Target: Type-4 uracil-DNA glycosylase, from Bacillota.

Target sequence: MDRYEELVKEIALCKNCVLYEERNMAVAGSGSIGADLMLIGEGPGAEEDKNGVPFVGAAGRLLTDMLDAVDIDRDKLYVTNIVKCRPPKNRTPKDEEAAACLPYLQRQLEIIDPKVILLLGATALRYVLSPNLRITRDRGTWHQVDGRWIMATFHPAALLRDPRKKPDSFDDMVSLKLKIRELGLDV

Starting nanobody sequence: QVQLVESGGGLVQAGGSLRLSCAASGYTPMILEVGWFRQAPGKEREGVAAMHTVLGSTLYADSVKGRFTISRDKGKNTVYLQMDSLKPEDTATYYCAALTAAPGRSGFDHWGQGTQVTVSS

The two are predicted to dock like this:
Amino acid sequence: MDRYEELVKEIALCKNCVLYEERNMAVAGSGSIGADLMLIGEGPGAEEDKNGVPFVGAAGRLLTDMLDAVDIDRDKLYVTNIVKCRPPKNRTPKDEEAAACLPYLQRQLEIIDPKVILLLGATALRYVLSPNLRITRDRGTWHQVDGRWIMATFHPAALLRDPRKKPDSFDDMVSLKLKIRELGLDV
Amino acid sequence: QVQLVESGGGLVQAGGSLRLSCAASGYTPMILEVGWFRQAPGKEREGVAAMHTVLGSTLYADSVKGRFTISRDKGKNTVYLQMDSLKPEDTATYYCAALTAAPGRSGFDHWGQGTQVTVSS
């Protein structure tokens, strides 16, 4: 069993925090394990919890539409979340829940080894880059960390709640496409 | 509450090596960054090295680049500072510090009590 298949099985059976108690199923991630672009969101919603696949609800469909608008093929990238289990009523994960789940993300980063990471929302920004960054102030800014390029943008769910954020998010998607071209990546 | 305990300090001759350890306990809030700082008598505390826990990225002060290495133990809450090619000017109290995941935090907010490193010429 390869490293990724073993990781997915561990996540599916995980009971390391209280979120397993009300989940329907854990959602490890989806996409190409050879991907150069990795997207990291907050956690599964209701549709994701039911289907075991990240970003398949309304927010996920908006994400796909935004990627399509800049000719980024979602099938060529890898998508996951900070927590792999749905928080009740889609609440923001608590610190202890994220802490228990982050070792899985570290293993995903090791296995997939993406060149570019897009962080979707404040939770992903906080845990992957720094708790001192704020999504409204710091989205759209590129960071280079150990040979990888990281940028944050609004979570698609925030765009559903406040469509006024869409122009900024589209600018971020264009910036993402330009970075991918600059790096010569096939996404 | 996060608690940090340094160990591994001591007396060493110039050109020698020493390995400091920082053991973290207390799990809420999560530690996102661990840093090593040092303070010599009469001087301000200065940053030496830091590691971000999720991406594993590291940062070093210019004065220690190529000589010091920050690392961590797999599956444990321990971070190390390997100090090679030590110089008398490296003599200081070395502190481990943590930047936690608490909302609204800026800067390192938890500190150890320090361990003394003395480099003799």

Structures and outcomes alike are computed, not measured: every effect reported here is read from how a structure prediction model scores the interface. Residues are numbered sequentially along each chain.

### Variant 1: Leu32 to Asp, Val54 to Ile, Gly107 to Pro

The substitutions are Leu32 to Asp in CDR1, Val54 to Ile in CDR2 and Gly107 to Pro in CDR3, and together they greatly decrease predicted affinity. In the starting design, Leu32 packs against target Tyr127 and Pro131. Val54 lies lightly against a group that includes Leu105, Leu109 and Val128, and Gly107 is just within reach of Asn132. The variant's placement on the target is too uncertain to describe new contacts. A charged Asp probably suits the Tyr127 and Pro131 surface poorly, but the three effects cannot be separated. The starting design stays the reference.

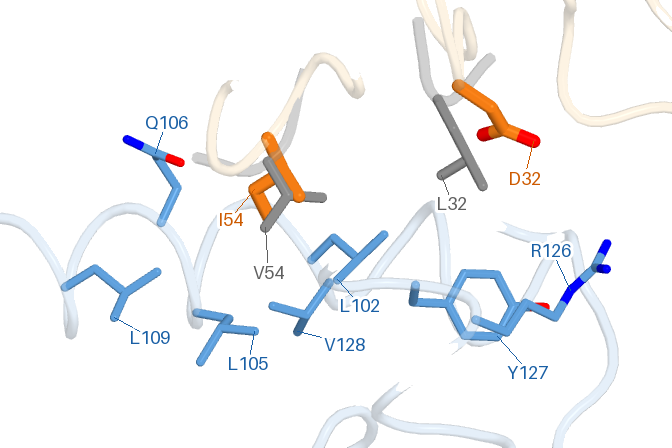
Leu32 to Asp and Val54 to Ile, with the old side chains in gray, the new ones in orange and target residues, including Leu105, Tyr127 and Val128, in blue. Each close-up shows one of several predicted models, with close polar atoms joined by dashes; a bond that most other predictions lack is treated as absent in the text.

### Variant 2: Thr28 to Trp, Ser57 to Phe, Thr100 to Lys

This variant combines Thr28 to Trp in CDR1, Ser57 to Phe in CDR2 and Thr100 to Lys in CDR3. The predicted effect is negative, and none of the three is kept. Before the change, Ser57 packs on target Val145, while Thr28 and Thr100 make only slight contact with Glu96 and Pro131. The model does not settle on a reliable pose for the new side chains. One plausible factor is the bulk of Trp and Phe where small residues sat, though no single substitution can be blamed.

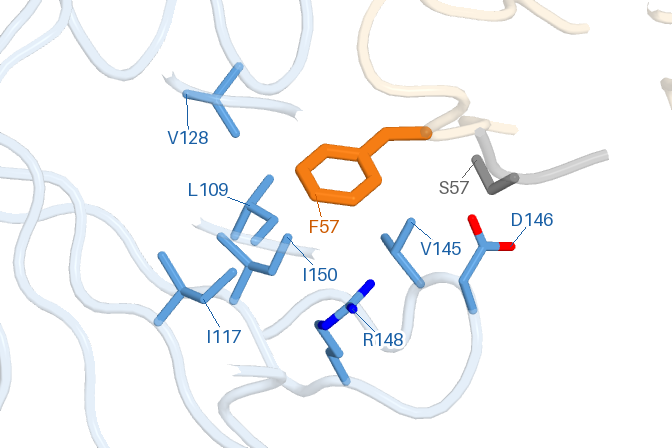
Ser57 to Phe, shown with target residues including Val128, Val145, Asp146 and Ile150.

### Variant 3: Thr53 to Ile, Ser106 to Gly

With Thr53 to Ile in CDR2 and Ser106 to Gly in CDR3, predicted affinity increases. Both substitutions are carried forward. Residue 53 keeps its backbone hydrogen bond to target Gln106, and residue 106 keeps its own to Asn132. Because the binder's backbone makes these bonds, both positions can probably change side chain without losing them. Elsewhere, Leu55 now also packs on Ile150, and Lys74 forms a salt bridge with Glu110. The contacts do not show which substitution matters more.

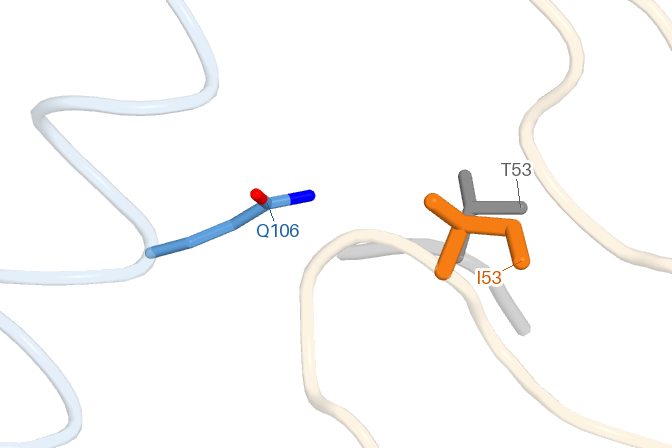
Thr53 to Ile beside target Gln106.

### Variant 4: Leu32 to Val, Leu55 to Tyr, Gly106 to Val

Leu32 to Val, Leu55 to Tyr and Gly106 to Val are together predicted to be highly damaging, so the best design so far is unchanged. In that design, Leu32 packs on target Tyr127 and Pro131, Leu55 packs on Val128, Val145 and Ile150, and Gly106 holds Asn132 through its backbone. No trustworthy arrangement emerges for the replacements. Tyr brings extra size and a polar hydroxyl to a spot lined with Val and Ile, which may contribute, but the shares of the three remain unknown.

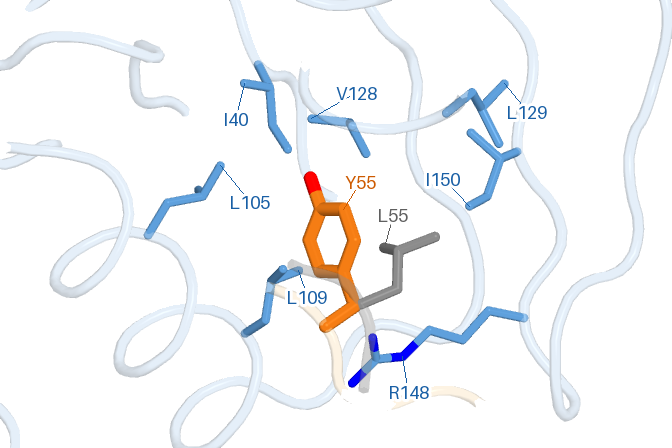
Leu55 to Tyr, with the variant laid onto the earlier design's pose, near target Val128, Leu129, Arg148 and Ile150.

### Variant 5: His52 to Trp, Ser57 to Leu

Two CDR2 substitutions, His52 to Trp and Ser57 to Leu, bring a large decrease in predicted affinity and are not kept. The His52 side chain hydrogen-bonds to the backbone of target Val128 and Leu129, while Ser57 packs on Asp146. Where the new side chains would settle is unclear from the model. Trp is much larger than His and may not fit the same space, although Ser57 to Leu could equally be at fault.

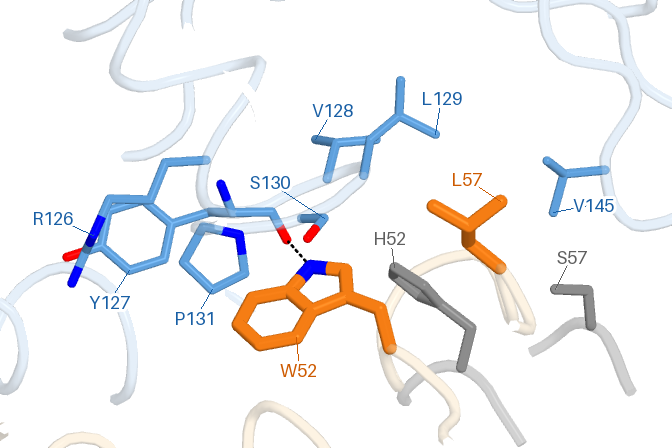
His52 to Trp and Ser57 to Leu, with target residues including Tyr127, Val128, Leu129 and Val145.

### Variant 6: His52 to Phe, Gly106 to Ser

His52 to Phe is tried together with Gly106 to Ser, which restores the starting residue at 106. The pair is predicted to be damaging, and neither is kept. Phe52 only brushes target Leu129, and the side-chain hydrogen bonds to the backbone of Val128 and Leu129 are gone. Ser106 loses the backbone bond to Asn132. Met30 no longer packs on Leu102, though Val54 now packs on Val128. A likely contributor is that the Phe side chain cannot hydrogen-bond as His does.

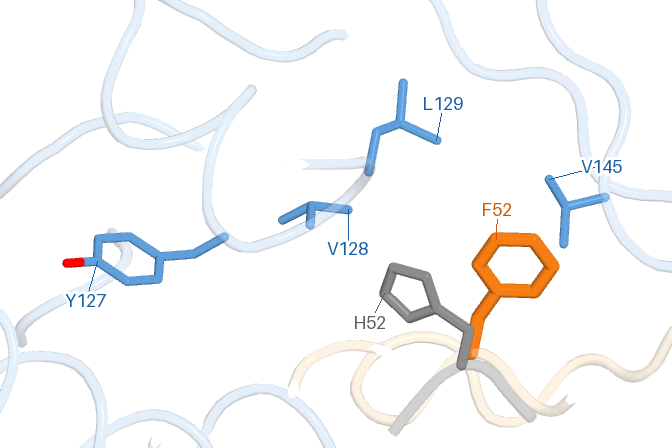
His52 to Phe, with target Tyr127, Val128, Leu129 and Val145.

### Variant 7: His52 to Lys, Ala102 to Ser

His52 to Lys in CDR2 and Ala102 to Ser in CDR3 increase predicted affinity together, and both are carried forward. The Lys52 side chain keeps a hydrogen bond to the backbone of target Leu129, gives up the one to Val128, and packs on Val145. Ser102 loses the slight contacts Ala102 had with Asp95, Arg126 and Pro131. Met30 gains packing on Asp95 and Val54 on Leu105, while Leu55 loses Val145. Lys probably suits position 52 because it is polar enough to keep a hydrogen bond, but the pair is not separated.

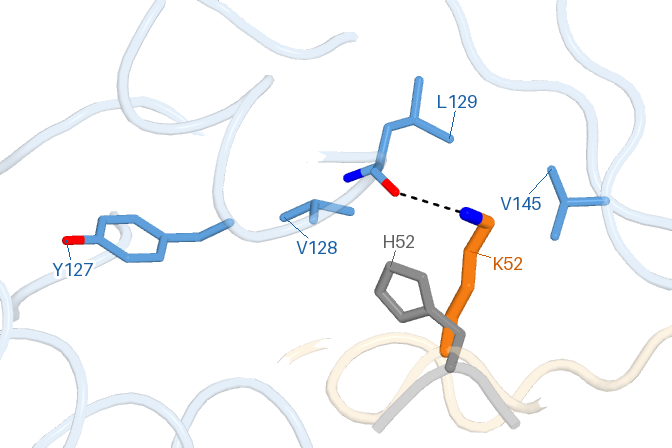
His52 to Lys, with target Tyr127, Val128, Leu129 and Val145.

### Variant 8: Met30 to Ser

Met30 to Ser, a single CDR1 substitution, is predicted to be advantageous and joins the best design so far. Met30 packs on target Asp95, Ala98, Ala99, Leu102 and Tyr127. Ser30 gives up that broad packing for two hydrogen bonds to Asp95, one from its backbone and one from its side chain. A small polar residue plausibly suits the acidic Asp95 better than the oily Met does.

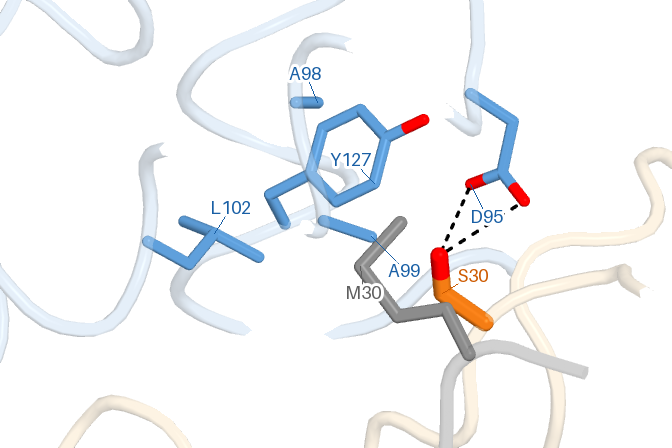
Met30 to Ser, with target Asp95, Ala98, Ala99, Leu102 and Tyr127.

### Variant 9: Gly104 to Ser

Gly104 to Ser in CDR3 leaves predicted affinity essentially unchanged, and Gly104 stays. The glycine touches target Pro131 only lightly, and the serine has no lasting contact with the target. Nearby, Ser102 gains a hydrogen bond to Arg126, yet this brings no predicted benefit. Position 104 probably lies too far from the target for this small change to matter.

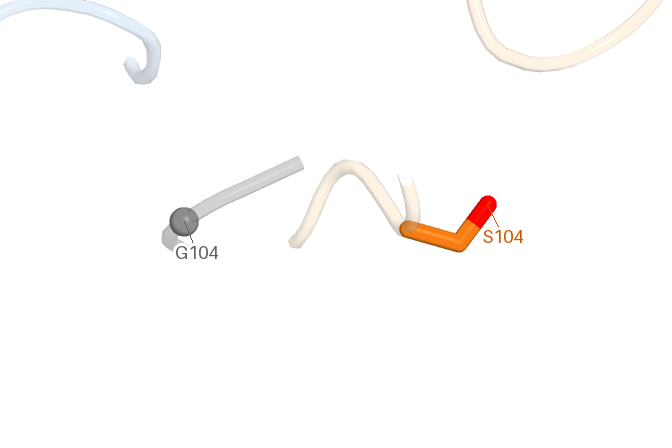
Gly104 to Ser, with the old binder laid onto the new pose and no target residue close enough to be drawn.

### Variant 10: Ala101 to Met

For Ala101 to Met in CDR3, the predicted effect is positive, and Met101 is carried forward. Ala101 packs on target Tyr127 and makes a backbone hydrogen bond to Arg126. Met101 keeps both and adds packing on Asp95 and Ala99. Ser102 gains a hydrogen bond to Asp95, while Ser30 loses both of its own. The longer hydrophobic side chain probably helps by covering more of the target's surface.

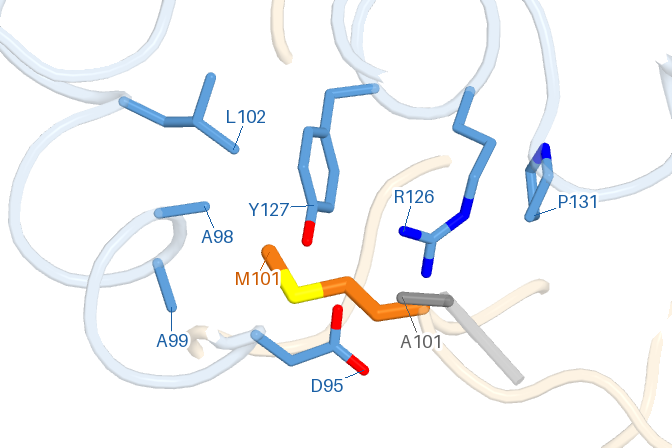
Ala101 to Met, with target residues including Asp95, Ala99, Arg126 and Tyr127.

### Variant 11: Gly56 to Asn, Ser57 to Gly, Pro103 to Ser

Gly56 to Asn and Ser57 to Gly in CDR2, combined with Pro103 to Ser in CDR3, increase predicted affinity. All three are carried forward. Their own contacts do not explain the gain: Asn56 still only grazes target Asp146, Gly57 touches Val145 and Asp146 lightly, and Ser103 swaps packing on Pro131 for light contact with Pro131 and Asn132. Around them, Val54 gains packing on Val128, and Leu55 and Leu59 gain it on Val145. The Lys74 salt bridge with Glu110 and the Ser102 bond to Asp95 disappear. The added hydrophobic packing may be what helps, but its source among the three is unclear.

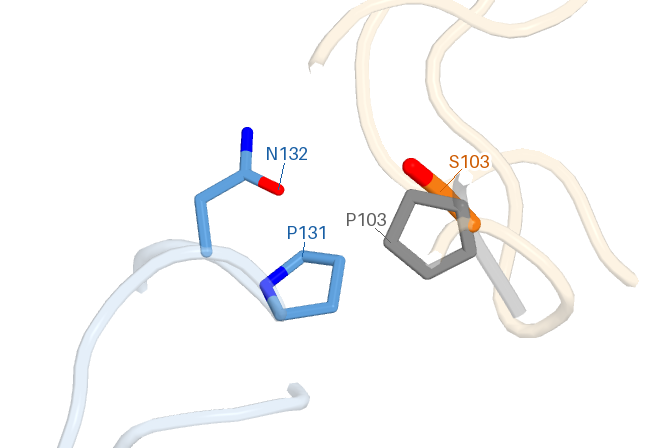
Pro103 to Ser, with target Pro131 and Asn132.

### Variant 12: Thr58 to Glu

Thr58 to Glu in CDR2 is predicted to be tolerated, with no real change in affinity, and Thr58 stays. Thr58 makes slight contact with target Val145 and Asp146. Glu58 places a negative charge near the negative Asp146. Such a pairing would be expected to cost something, but no cost shows in the prediction, and the contacts do not say why.

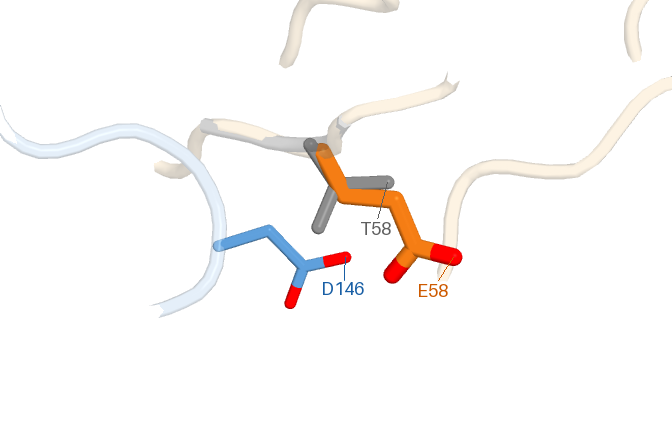
Thr58 to Glu near target Asp146.

### Variant 13: Arg105 to Phe

Replacing Arg105 with Phe in CDR3 neither raises nor lowers predicted affinity noticeably, so Arg105 is retained. Arg105 packs on target Arg134 despite their like charges. Phe105 removes that clash of charge, packs on both Asn132 and Arg134, and is accompanied by a new backbone hydrogen bond from Gly104 to Asn132. Packing on Arg134 survives the swap, which may be why the position tolerates it.

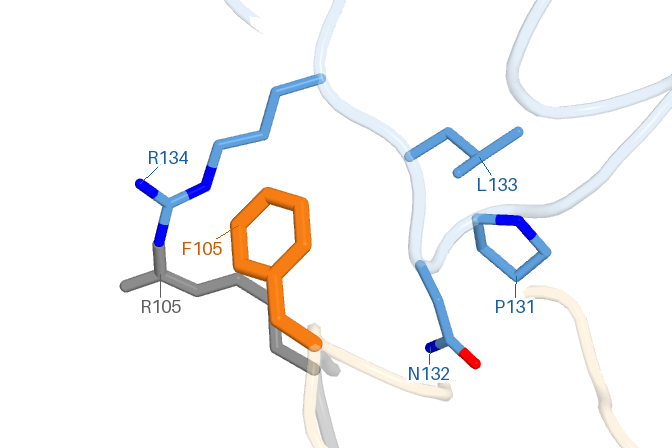
Arg105 to Phe, with target Pro131, Asn132, Leu133 and Arg134.

### Variant 14: Leu55 to Asn, Ser103 to Asn

Leu55 to Asn in CDR2 and Ser103 to Asn in CDR3 together cause a large drop in predicted affinity, and both are dropped. Leu55 packs on target Val128, Val145 and Ile150. Asn55 loses this packing, although its side chain hydrogen-bonds to the backbone of Val128 and its own backbone still bonds to Arg148. Asn103 touches Pro131 and Asn132 as lightly as Ser103 did. Leu59 also leaves Val145, and Met101 leaves Ala98. Polar Asn is probably a poor match for this hydrophobic patch, though this pair alone does not isolate it.

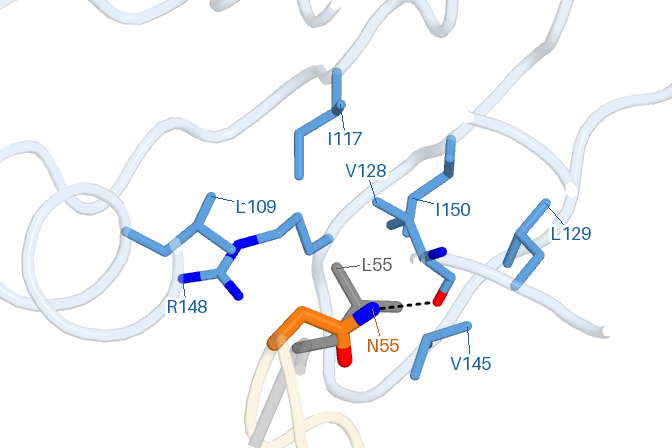
Leu55 to Asn, with target residues including Val128, Val145, Arg148 and Ile150.

### Variant 15: Glu33 to Ala, Gly57 to Tyr

Glu33 to Ala in CDR1 and Gly57 to Tyr in CDR2 are together predicted to be severely damaging, so neither is kept. Ala33 loses a slight contact with target Leu129, whereas Tyr57 gains packing on Val145 and Asp146. New contacts also appear from Tyr27 to the backbone of Glu96 and from Pro29 to Ala99. Against these, Lys52 leaves Val145, Val54 leaves Leu105, and Leu55 loses its backbone bond to Arg148. The bulk of Tyr57 may disturb its CDR2 neighbors, but Glu33 to Ala could also contribute.

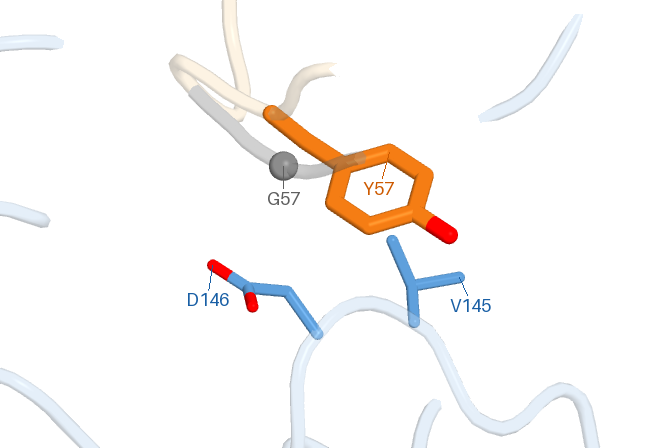
Gly57 to Tyr, with target Val145 and Asp146.

### Variant 16: Ser103 to Asn

Ser103 to Asn, now tested alone, has a neutral predicted effect; Ser103 stays. Asn103 forms a hydrogen bond to target Asn132, and Gly106 gains a backbone bond to the same residue. Met101 loses packing on Ala98, and Arg105 moves off Arg134. These gains and losses may roughly cancel. Since this substitution is harmless by itself, the large predicted loss seen when it accompanied Leu55 to Asn most likely comes from position 55.

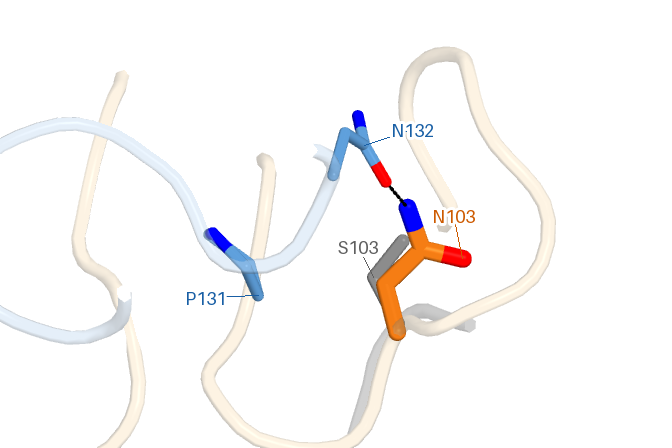
Ser103 to Asn, with target Pro131 and Asn132.

### Variant 17: Arg105 to Leu

Arg105 to Leu makes no clear difference to predicted affinity, and the arginine remains. Leu105 of the binder packs on target Asn132 and Arg134, the like-charge contact with Arg134 disappears, and Gly104 gains a backbone hydrogen bond to Asn132. As with Phe, packing on Arg134 is retained, which may explain the tolerance.

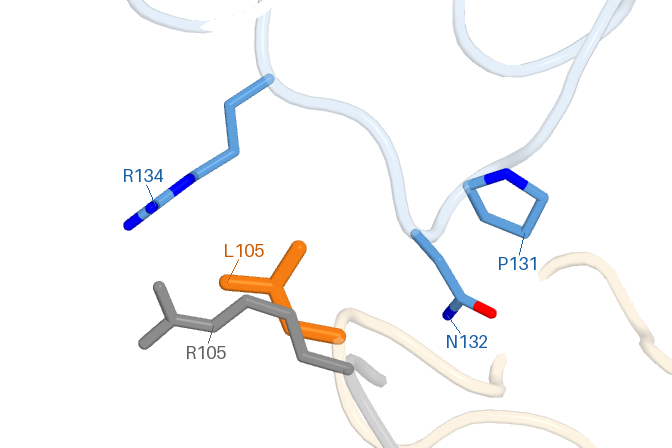
Arg105 to Leu, with target Pro131, Asn132 and Arg134.

### Variant 18: Met101 to Asn

Met101 to Asn is predicted to be strongly damaging, and Met101 stays. Asn101 gains hydrogen bonds to target Asp95, Arg126 and Tyr127 and keeps its backbone bond to Arg126. Ser30 also recovers its two bonds to Asp95. What vanishes is packing on Ala98 and Ala99, along with Arg105 packing on Arg134. The lost hydrophobic contact probably outweighs the added polar ones.

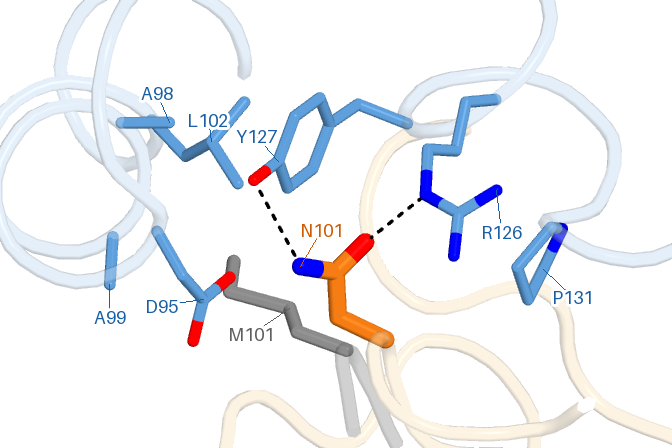
Met101 to Asn, with target residues including Asp95, Ala98, Ala99, Arg126 and Tyr127.

### The final design and what this target wants

The best design overall is the one reached with Gly56 to Asn, Ser57 to Gly and Pro103 to Ser. Its predicted affinity is far higher than that of the starting nanobody.

Final nanobody sequence: QVQLVESGGGLVQAGGSLRLSCAASGYTPSILEVGWFRQAPGKEREGVAAMKIVLNGTLYADSVKGRFTISRDKGKNTVYLQMDSLKPEDTATYYCAALTMSSGRGGFDHWGQGTQVTVSS

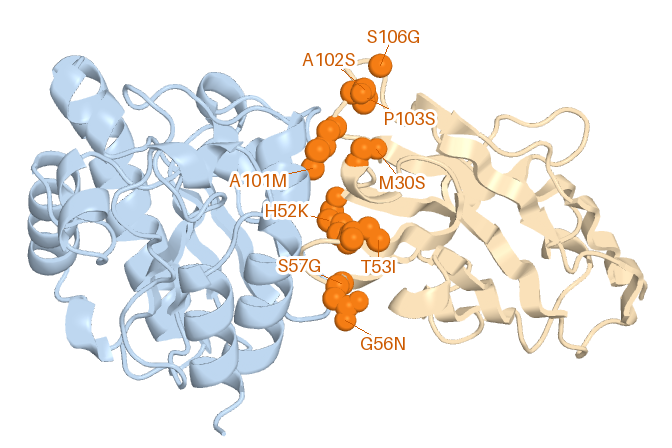
The whole final complex, with the target in pale blue, the binder in pale orange and the side chains that differ from the start as orange spheres.

The predictions favor a binder with hydrophobic side chains at two key positions. Position 55 wants Leu against target Val128, Val145 and Ile150; Asn there is the likely cause of a large loss, and Tyr appears only in a failing combination. Position 101 wants a long hydrophobic residue: Met improves on Ala, and Asn is strongly unfavorable despite its extra hydrogen bonds. Leu32, against Tyr127 and Pro131, also looks worth keeping, though Asp and Val were tried there only alongside other changes.

Position 52 favors Lys, which can bond to the backbone of Leu129 and pack on Val145. Trp and Phe fare poorly there, with the caution that every substitution at 52 came with another. At position 30, small polar Ser is predicted to be better than Met. Position 57 seems to want a small residue, since Phe, Leu and Tyr all appear in damaging combinations. Gly at 106 belongs to an improving pair, while Val and Ser there accompany losses.

Positions 58, 103, 104 and 105 tolerate the single substitutions tried, so they offer freedom more than gain. Above all, the predictions advise against trading hydrophobic packing at 55 or 101 for polar contacts, and against adding bulk at 57.